Client: My target is ribosomal RNA large subunit methyltransferase H, from an unclassified Bacillota bacterium. The site combines helical surfaces with neighbouring loops, and my binder is a 63-residue minibinder.

Target sequence: MRIGIAAIGKVKERYLQQAIDDYSRRISRYCRLDVRTAQEEPFADGDSQARLAQLRAAEGKRLLALVRPGSHVIACDLAGRERTSEELSALIAGLAVSGRSDIAFLIGGPRGYSPEVLARADDRVCFSRMTFPHQLMRVILLEQIYRAFKIDRNEPYHY

Starting binder: QESEEELVKVLREIEKEAAKSLKKIKDPKERARVMKRFAEMIEGMAKNLLEIRKEDEDEEDEQ

Predicted complex (target, then binder):
Amino acid sequence: MRIGIAAIGKVKERYLQQAIDDYSRRISRYCRLDVRTAQEEPFADGDSQARLAQLRAAEGKRLLALVRPGSHVIACDLAGRERTSEELSALIAGLAVSGRSDIAFLIGGPRGYSPEVLARADDRVCFSRMTFPHQLMRVILLEQIYRAFKIDRNEPYHY
Amino acid sequence: QESEEELVKVLREIEKEAAKSLKKIKDPKERARVMKRFAEMIEGMAKNLLEIRKEDEDEEDEQ
């Protein structure tokens, strides 16, 4: 099984990068994991809707370029279906049993996804209705993936 | 000690963003549900980060 995380924007803080590295090492015991980053488009608060659509489209193309062909694509999206840790675990396990061994999780930029990305996504998942910066979302997503494997393997997690 | 400070920074940033997000939720029932989910996430993250760092420190000491 391969899990890829494709995210917009680089992680700037050492403590966040350390958390990402620690989780990635832990998860790699259960699957092949990679975390990739595409460049964020600069933007301003007064940008027009046409400009914002161009920025989202550019970010979207870069994001999808990080996705392996034939991957099951899961977009992390506040408007998506809210899933518990148990439901995410069941989703990953079900994909593995069905022979879909390549999974891509997407984390969009501050302005969200392009229509192209949303059309490509096979699932749109929300872990919490709270809003988090995209840098923090990497840590949150990795924690959820790690927890999903611990649940699937019936291993101690909360104890 | 540096590992503890890094974990505190992660949790502090998450708490800061959660506070901003919770102010936007006006329905009390929805707010309580979201707060419960957040508390579970924070507890899990703290335990995982502490576990990961302790194992790294043990491995480094053996190198």
């Amino acid at each position: 099984m391969r899990i890829g995380i494709a995210a917009i924007g680089k992680v700037k803080e050492r403590y966040l990068q350390q958390a990402i590295d620690d989780y990635s090492r832990r998860i790699s015991r259960y699957c092949r994991l990679d975390v990739r980053t595409a460049q964020e488009e600069p933007f301003a608060d007064g940008d027009s809707q046409a400009r914002l659509a161009q920025l989202r489209a550019a970010e979207g193309k870069r994001l999808l370029a990080l996705v392996r062909p034939g991957s099951h694509v899961i977009a992390c999206d506040l408007a998506g279906r809210e899933r518990t840790s148990e439901e995410l675990s069941a989703l990953i396990a079900g994909l593995a049993v069905s022979g879909r061994s390549d999974i891509a999780f997407l984390i969009g930029g501050p302005r969200g996804y392009s229509p192209e990305v949303l059309a490509r996504a096979d699932d749109r998942v929300c872990f919490s209705r709270m809003t988090f910066p995209h840098q923090l979302m990497r840590v949150i997503l990795l924690e959820q993936i790690y927890r999903a494997f611990k649940i699937d393997r019936n291993e101690p997690y909360h104890y | 000690q540096e590992s503890e400070e890094e974990l505190v920074k992660v949790l502090r940033e998450i708490e800061k963003e959660a506070a901003k997000s919770l102010k936007k939720i006006k329905d009390p029932k929805e707010r309580a549900r979201v707060m419960k989910r957040f508390a579970e996430m924070i507890e899990g993250m703290a335990k995982n980060l502490l576990e990961i760092r302790k194992e790294d420190e043990d491995e480094e000491d053996e190198q």

Consultant: All the structures here are computed, and every verdict on binding comes from a prediction about the interface, not a measurement.

Client: Binder K47, in helix 2, only grazes target H158. How does K47F affect affinity?

Consultant: It has no discernible effect on predicted affinity. The phenylalanine rests against H158, but that contact apparently adds little.

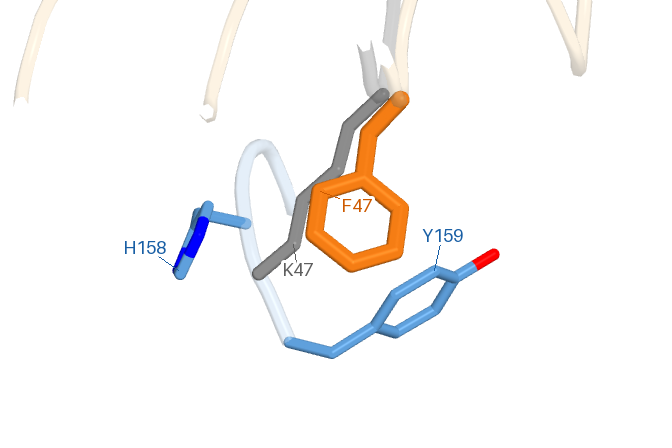
K47F near target H158 and Y159, with the old side chain gray, the new one orange and target residues blue. These views use one predicted model apiece and draw its polar contacts as dashes; some don't hold up in repeat predictions, and the text doesn't count them.

Client: Binder I14, in helix 1, touches target L136. Would I14V be preferred over the current lead?

Consultant: No, neither is predicted to bind better. Valine meets target F132, L136 and I140, while binder A18 and L22 lose target M130. This greasy patch seems to accept either branched side chain.

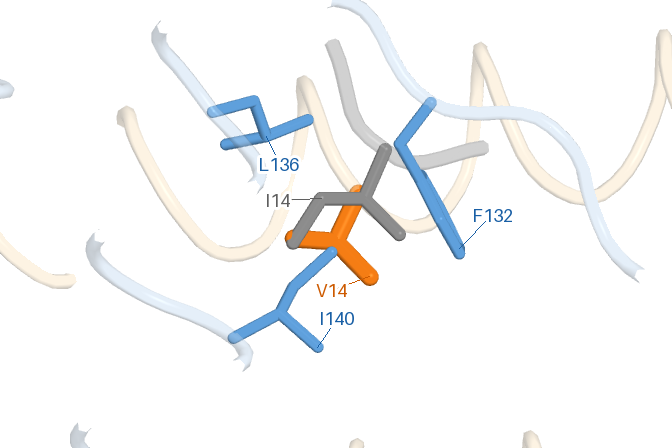
I14V with target F132, L136 and I140.

Client: Binder E40, in helix 2, brushes target R147. Would E40F make binding worse or better?

Consultant: Neither, in the model. The ring also just skims R147, so its greasy surface probably goes unused.

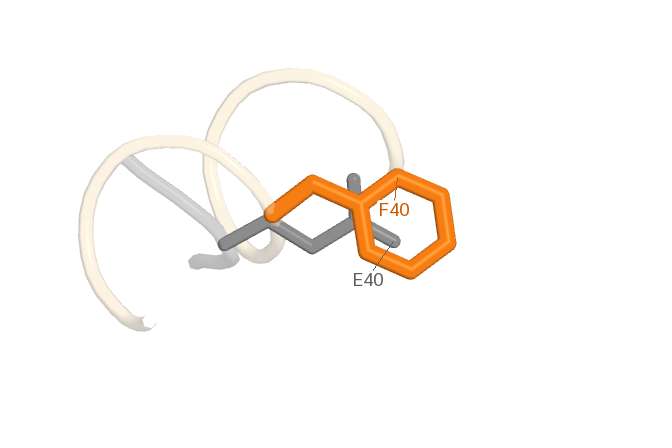
E40F, with no target residue close enough to be drawn.

Client: Binder V34, in helix 2, lies against target M130. Is V34T better, worse or equivalent?

Consultant: Equivalent, by prediction. Threonine keeps the M130 contact, probably because it is shaped much like valine.

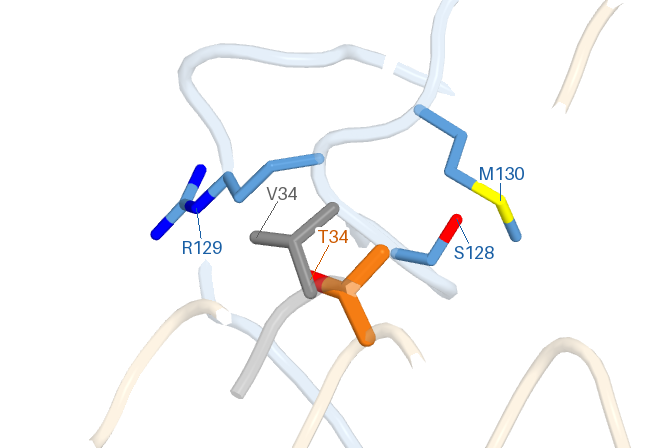
V34T with target S128, R129 and M130.

Client: Binder N48, in helix 2, hydrogen-bonds to target Y23 and touches both Y23 and Y146. Is N48W likely to strengthen binding?

Consultant: No, it is predicted to weaken it. The binder can no longer be placed with confidence, so there are no new contacts to trust. Tryptophan may be too bulky, and it probably cannot reproduce asparagine's hydrogen bond.

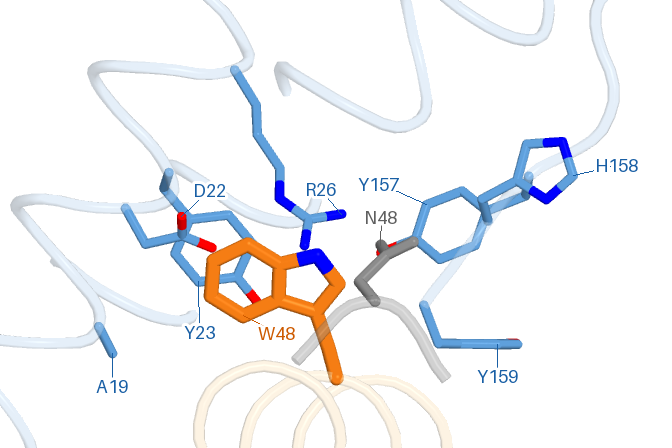
N48W with target residues including D22, Y23, R26 and Y157.

Client: Binder L49, in helix 2, makes no consistent contact with the target. What does L49Y do to affinity?

Consultant: Predicted affinity decreases. Tyrosine reaches target Y15, while binder E13 loses target L136 and binder A18 loses target M130. V34T sheds those same contacts harmlessly, so they don't explain the drop.

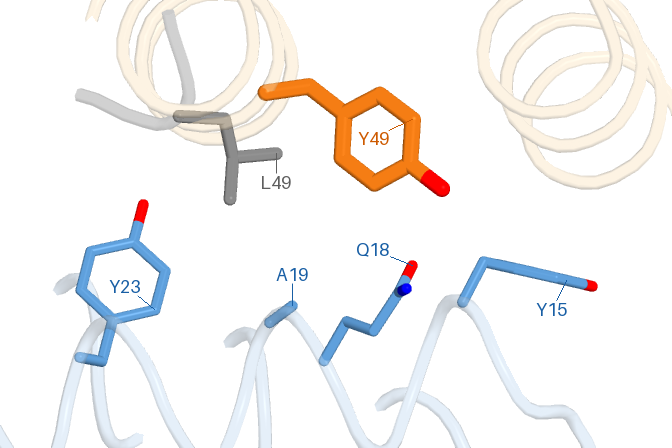
L49Y with target Y15, Q18, A19 and Y23.

Client: Back to binder N48, which sits against target Y23 and Y146. Would N48V be preferred over the current lead?

Consultant: No, the current lead is expected to bind better. Again the model finds no reliable placement. Valine is small, so bulk cannot explain both results; losing the hydrogen bond to Y23 is a plausible shared cause.

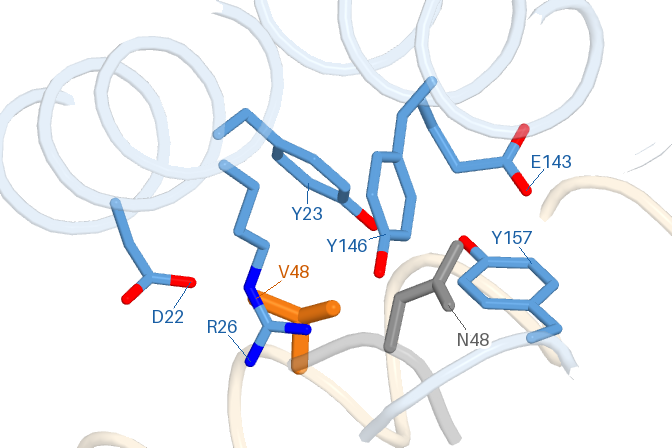
N48V with target residues including Y23, E143 and Y146.

Client: Binder E6, in helix 1, leans on target Y15 and Q18. Would E6A make binding worse or better?

Consultant: Better, as modelled, and this candidate becomes the current lead. Alanine keeps both contacts. Binder E2 gains a hydrogen bond to target Q18, and binder I14 and R37 reach target I140 and F127 respectively, though some contacts with target L136 and M130 disappear. A short, uncharged side chain may let the helix settle more comfortably.

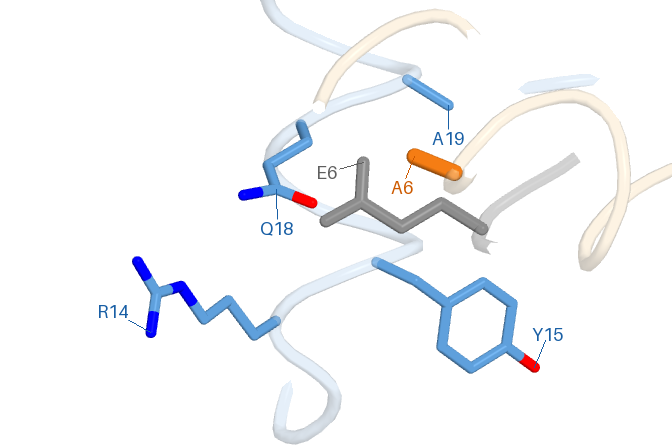
E6A with target R14, Y15, Q18 and A19.

Client: In this lead, binder K47 hydrogen-bonds to the backbone of target Y157 and touches Y157 and Y159. Is K47E better, worse or equivalent?

Consultant: Computationally equivalent. Glutamate retains only the contact with Y157, suggesting that neither the positive charge nor the hydrogen bond is essential.

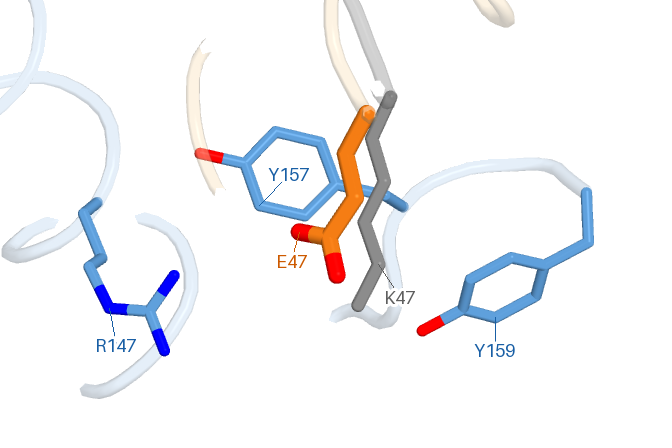
K47E with target R147, Y157 and Y159.

Client: From that same lysine, bonded to target Y157, is K47R likely to strengthen binding?

Consultant: No, the prediction is neutral. Arginine lies along target Y157 and Y159 without the backbone bond. The position seems indifferent to charge.

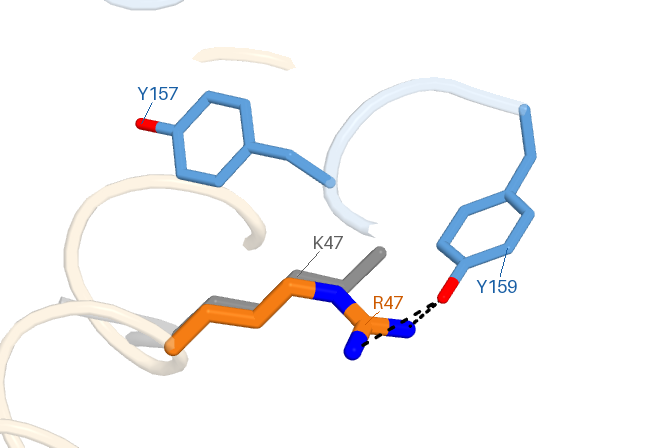
K47R with target Y157 and Y159.

Client: Binder M45, in helix 2, now contacts target E143. How does M45F affect affinity?

Consultant: Predicted affinity increases, so the current lead now carries E6A and M45F. Phenylalanine touches target Y23 and V139 as well as E143, and binder N48 regains its hydrogen bond to Y23. The rigid ring probably fills this largely hydrophobic space better than flexible methionine.

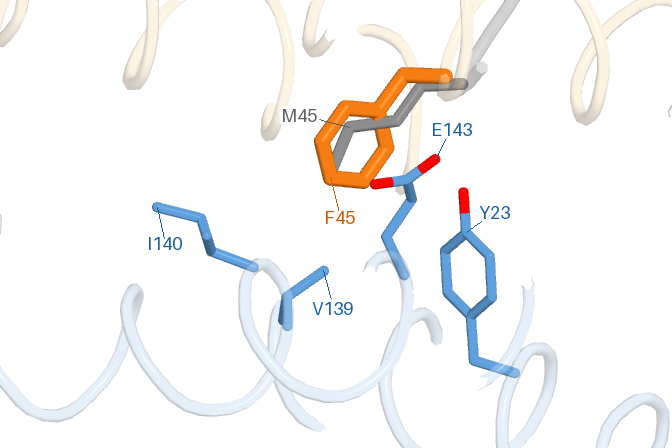
M45F with target Y23, V139, I140 and E143.

Client: Binder E55, in helix 2, forms salt bridges with target R25 and R26. Would E55K be preferred over the current lead?

Consultant: No, neither comes out ahead in predicted binding. Lysine loses both bridges and finds no lasting partner. Exposed salt bridges often contribute little because water competes for the charges, which may apply here.

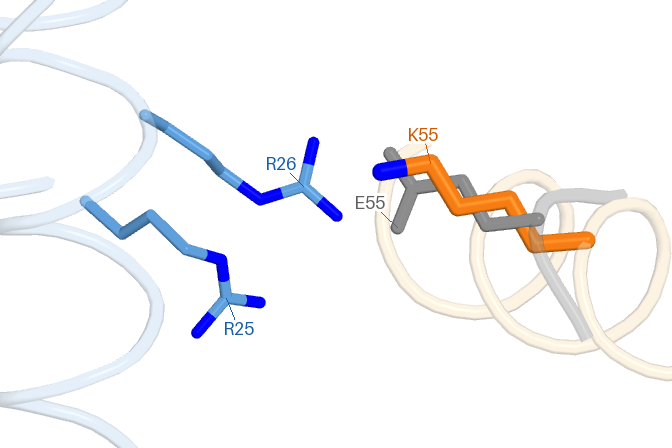
E55K with target R25 and R26.

Client: Binder A6 rests on target Y15. Would A6S make binding worse or better?

Consultant: Neither is expected. Serine keeps Y15 and adds a hydrogen bond to target Q18. Since alanine does as well, a small, uncharged side chain seems to matter more than that bond.

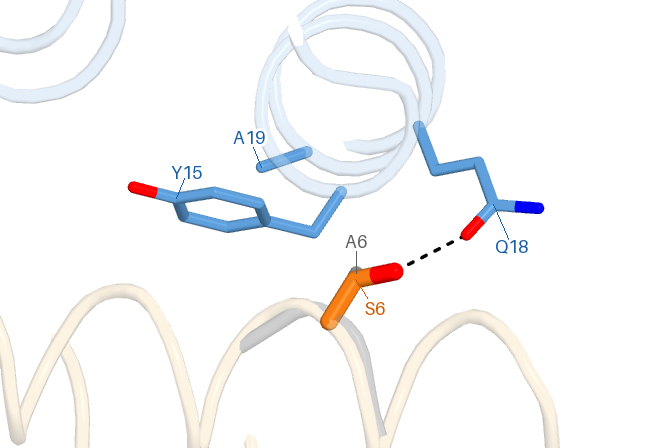
A6S with target Y15, Q18 and A19.

Client: With F45 present, binder K47 touches just target Y157. In this setting, is K47E better, worse or equivalent?

Consultant: Equivalent again in the prediction. Glutamate contacts target Y157 and H158, further suggesting that this loop tolerates varied side chains.

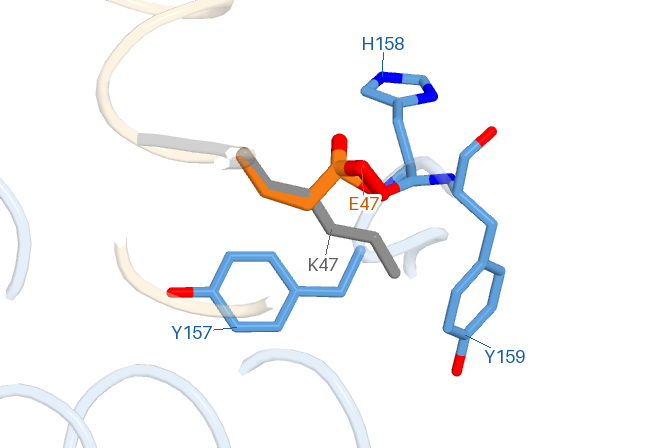
K47E with target Y157, H158 and Y159.

Client: Binder N48 now hydrogen-bonds to target D22, Y23 and R26, and nestles against the latter two. Is N48T likely to strengthen binding?

Consultant: Yes, the model says so, and N48T joins the current lead. Threonine hydrogen-bonds to target Y23 and Y157 and stays against Y23 and R26. Binder L7, F45 and E51 gain contacts with target Y23, I140 and Y146 respectively. Threonine resembles valine but has a hydroxyl, so a compact hydrogen-bonding side chain is probably what suits this spot. The comparison is imperfect, because valine and tryptophan were tried without A6 and F45.

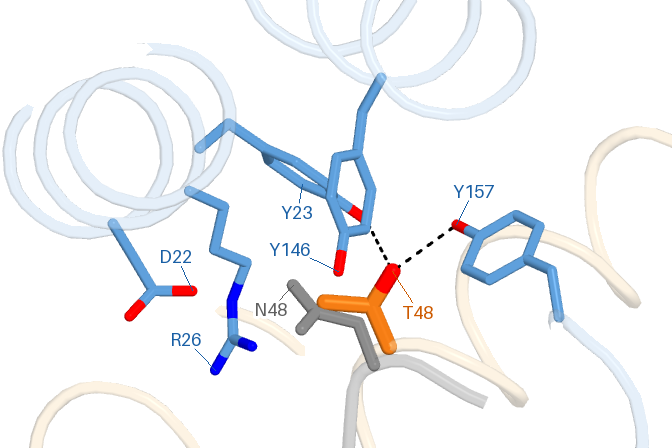
N48T with target D22, Y23, R26, Y146 and Y157.

Client: Binder A18, in helix 1, is only faintly in contact with target M130 and F132. What does A18G do to affinity?

Consultant: Predicted affinity shows no discernible change. Glycine is just as marginal to both, so the methyl group probably contributes little to the interface.

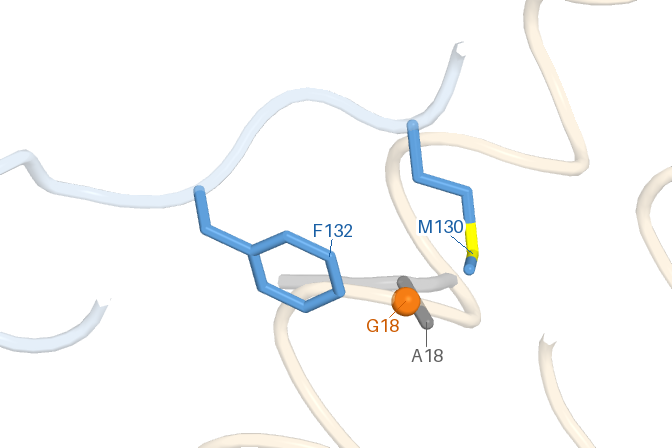
A18G with target M130 and F132.

Client: Which design is best overall?

Consultant: The one with the mutations E6A, M45F and N48T. It is predicted to bind far better than the starting design, with a confidently modelled interface.

Final binder: QESEEALVKVLREIEKEAAKSLKKIKDPKERARVMKRFAEMIEGFAKTLLEIRKEDEDEEDEQ

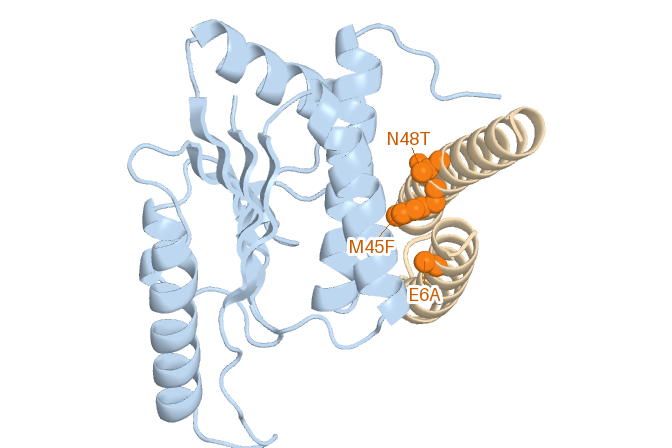
The whole final complex, with the target pale blue, the binder pale orange and side chains that differ from the start as orange spheres.

Client: What does this target want from a binder?

Consultant: The predictions favor a small, uncharged residue at binder position 6, beside target Y15; phenylalanine at 45, against target Y23, V139, I140 and E143; and a compact hydrogen-bonding residue at 48, with threonine linking target Y23 and Y157.

Around these, binder L7, V10, I14, F38 and M41 cover a largely hydrophobic surface running from target Y15 and Y23 to M130, F132 and I140. Binder S21 and R37 hydrogen-bond to the target's loop backbone, and binder E51 pairs with target R26 and K150. Of these supporting positions only 14 is varied, so the importance of the others is inferred from contacts alone.

Binder positions 14, 18, 34, 40, 47 and 55 tolerate the mutations tried, without predicted gain. The predictions argue against tryptophan or valine at 48, tyrosine at 49 and a return to glutamate at 6.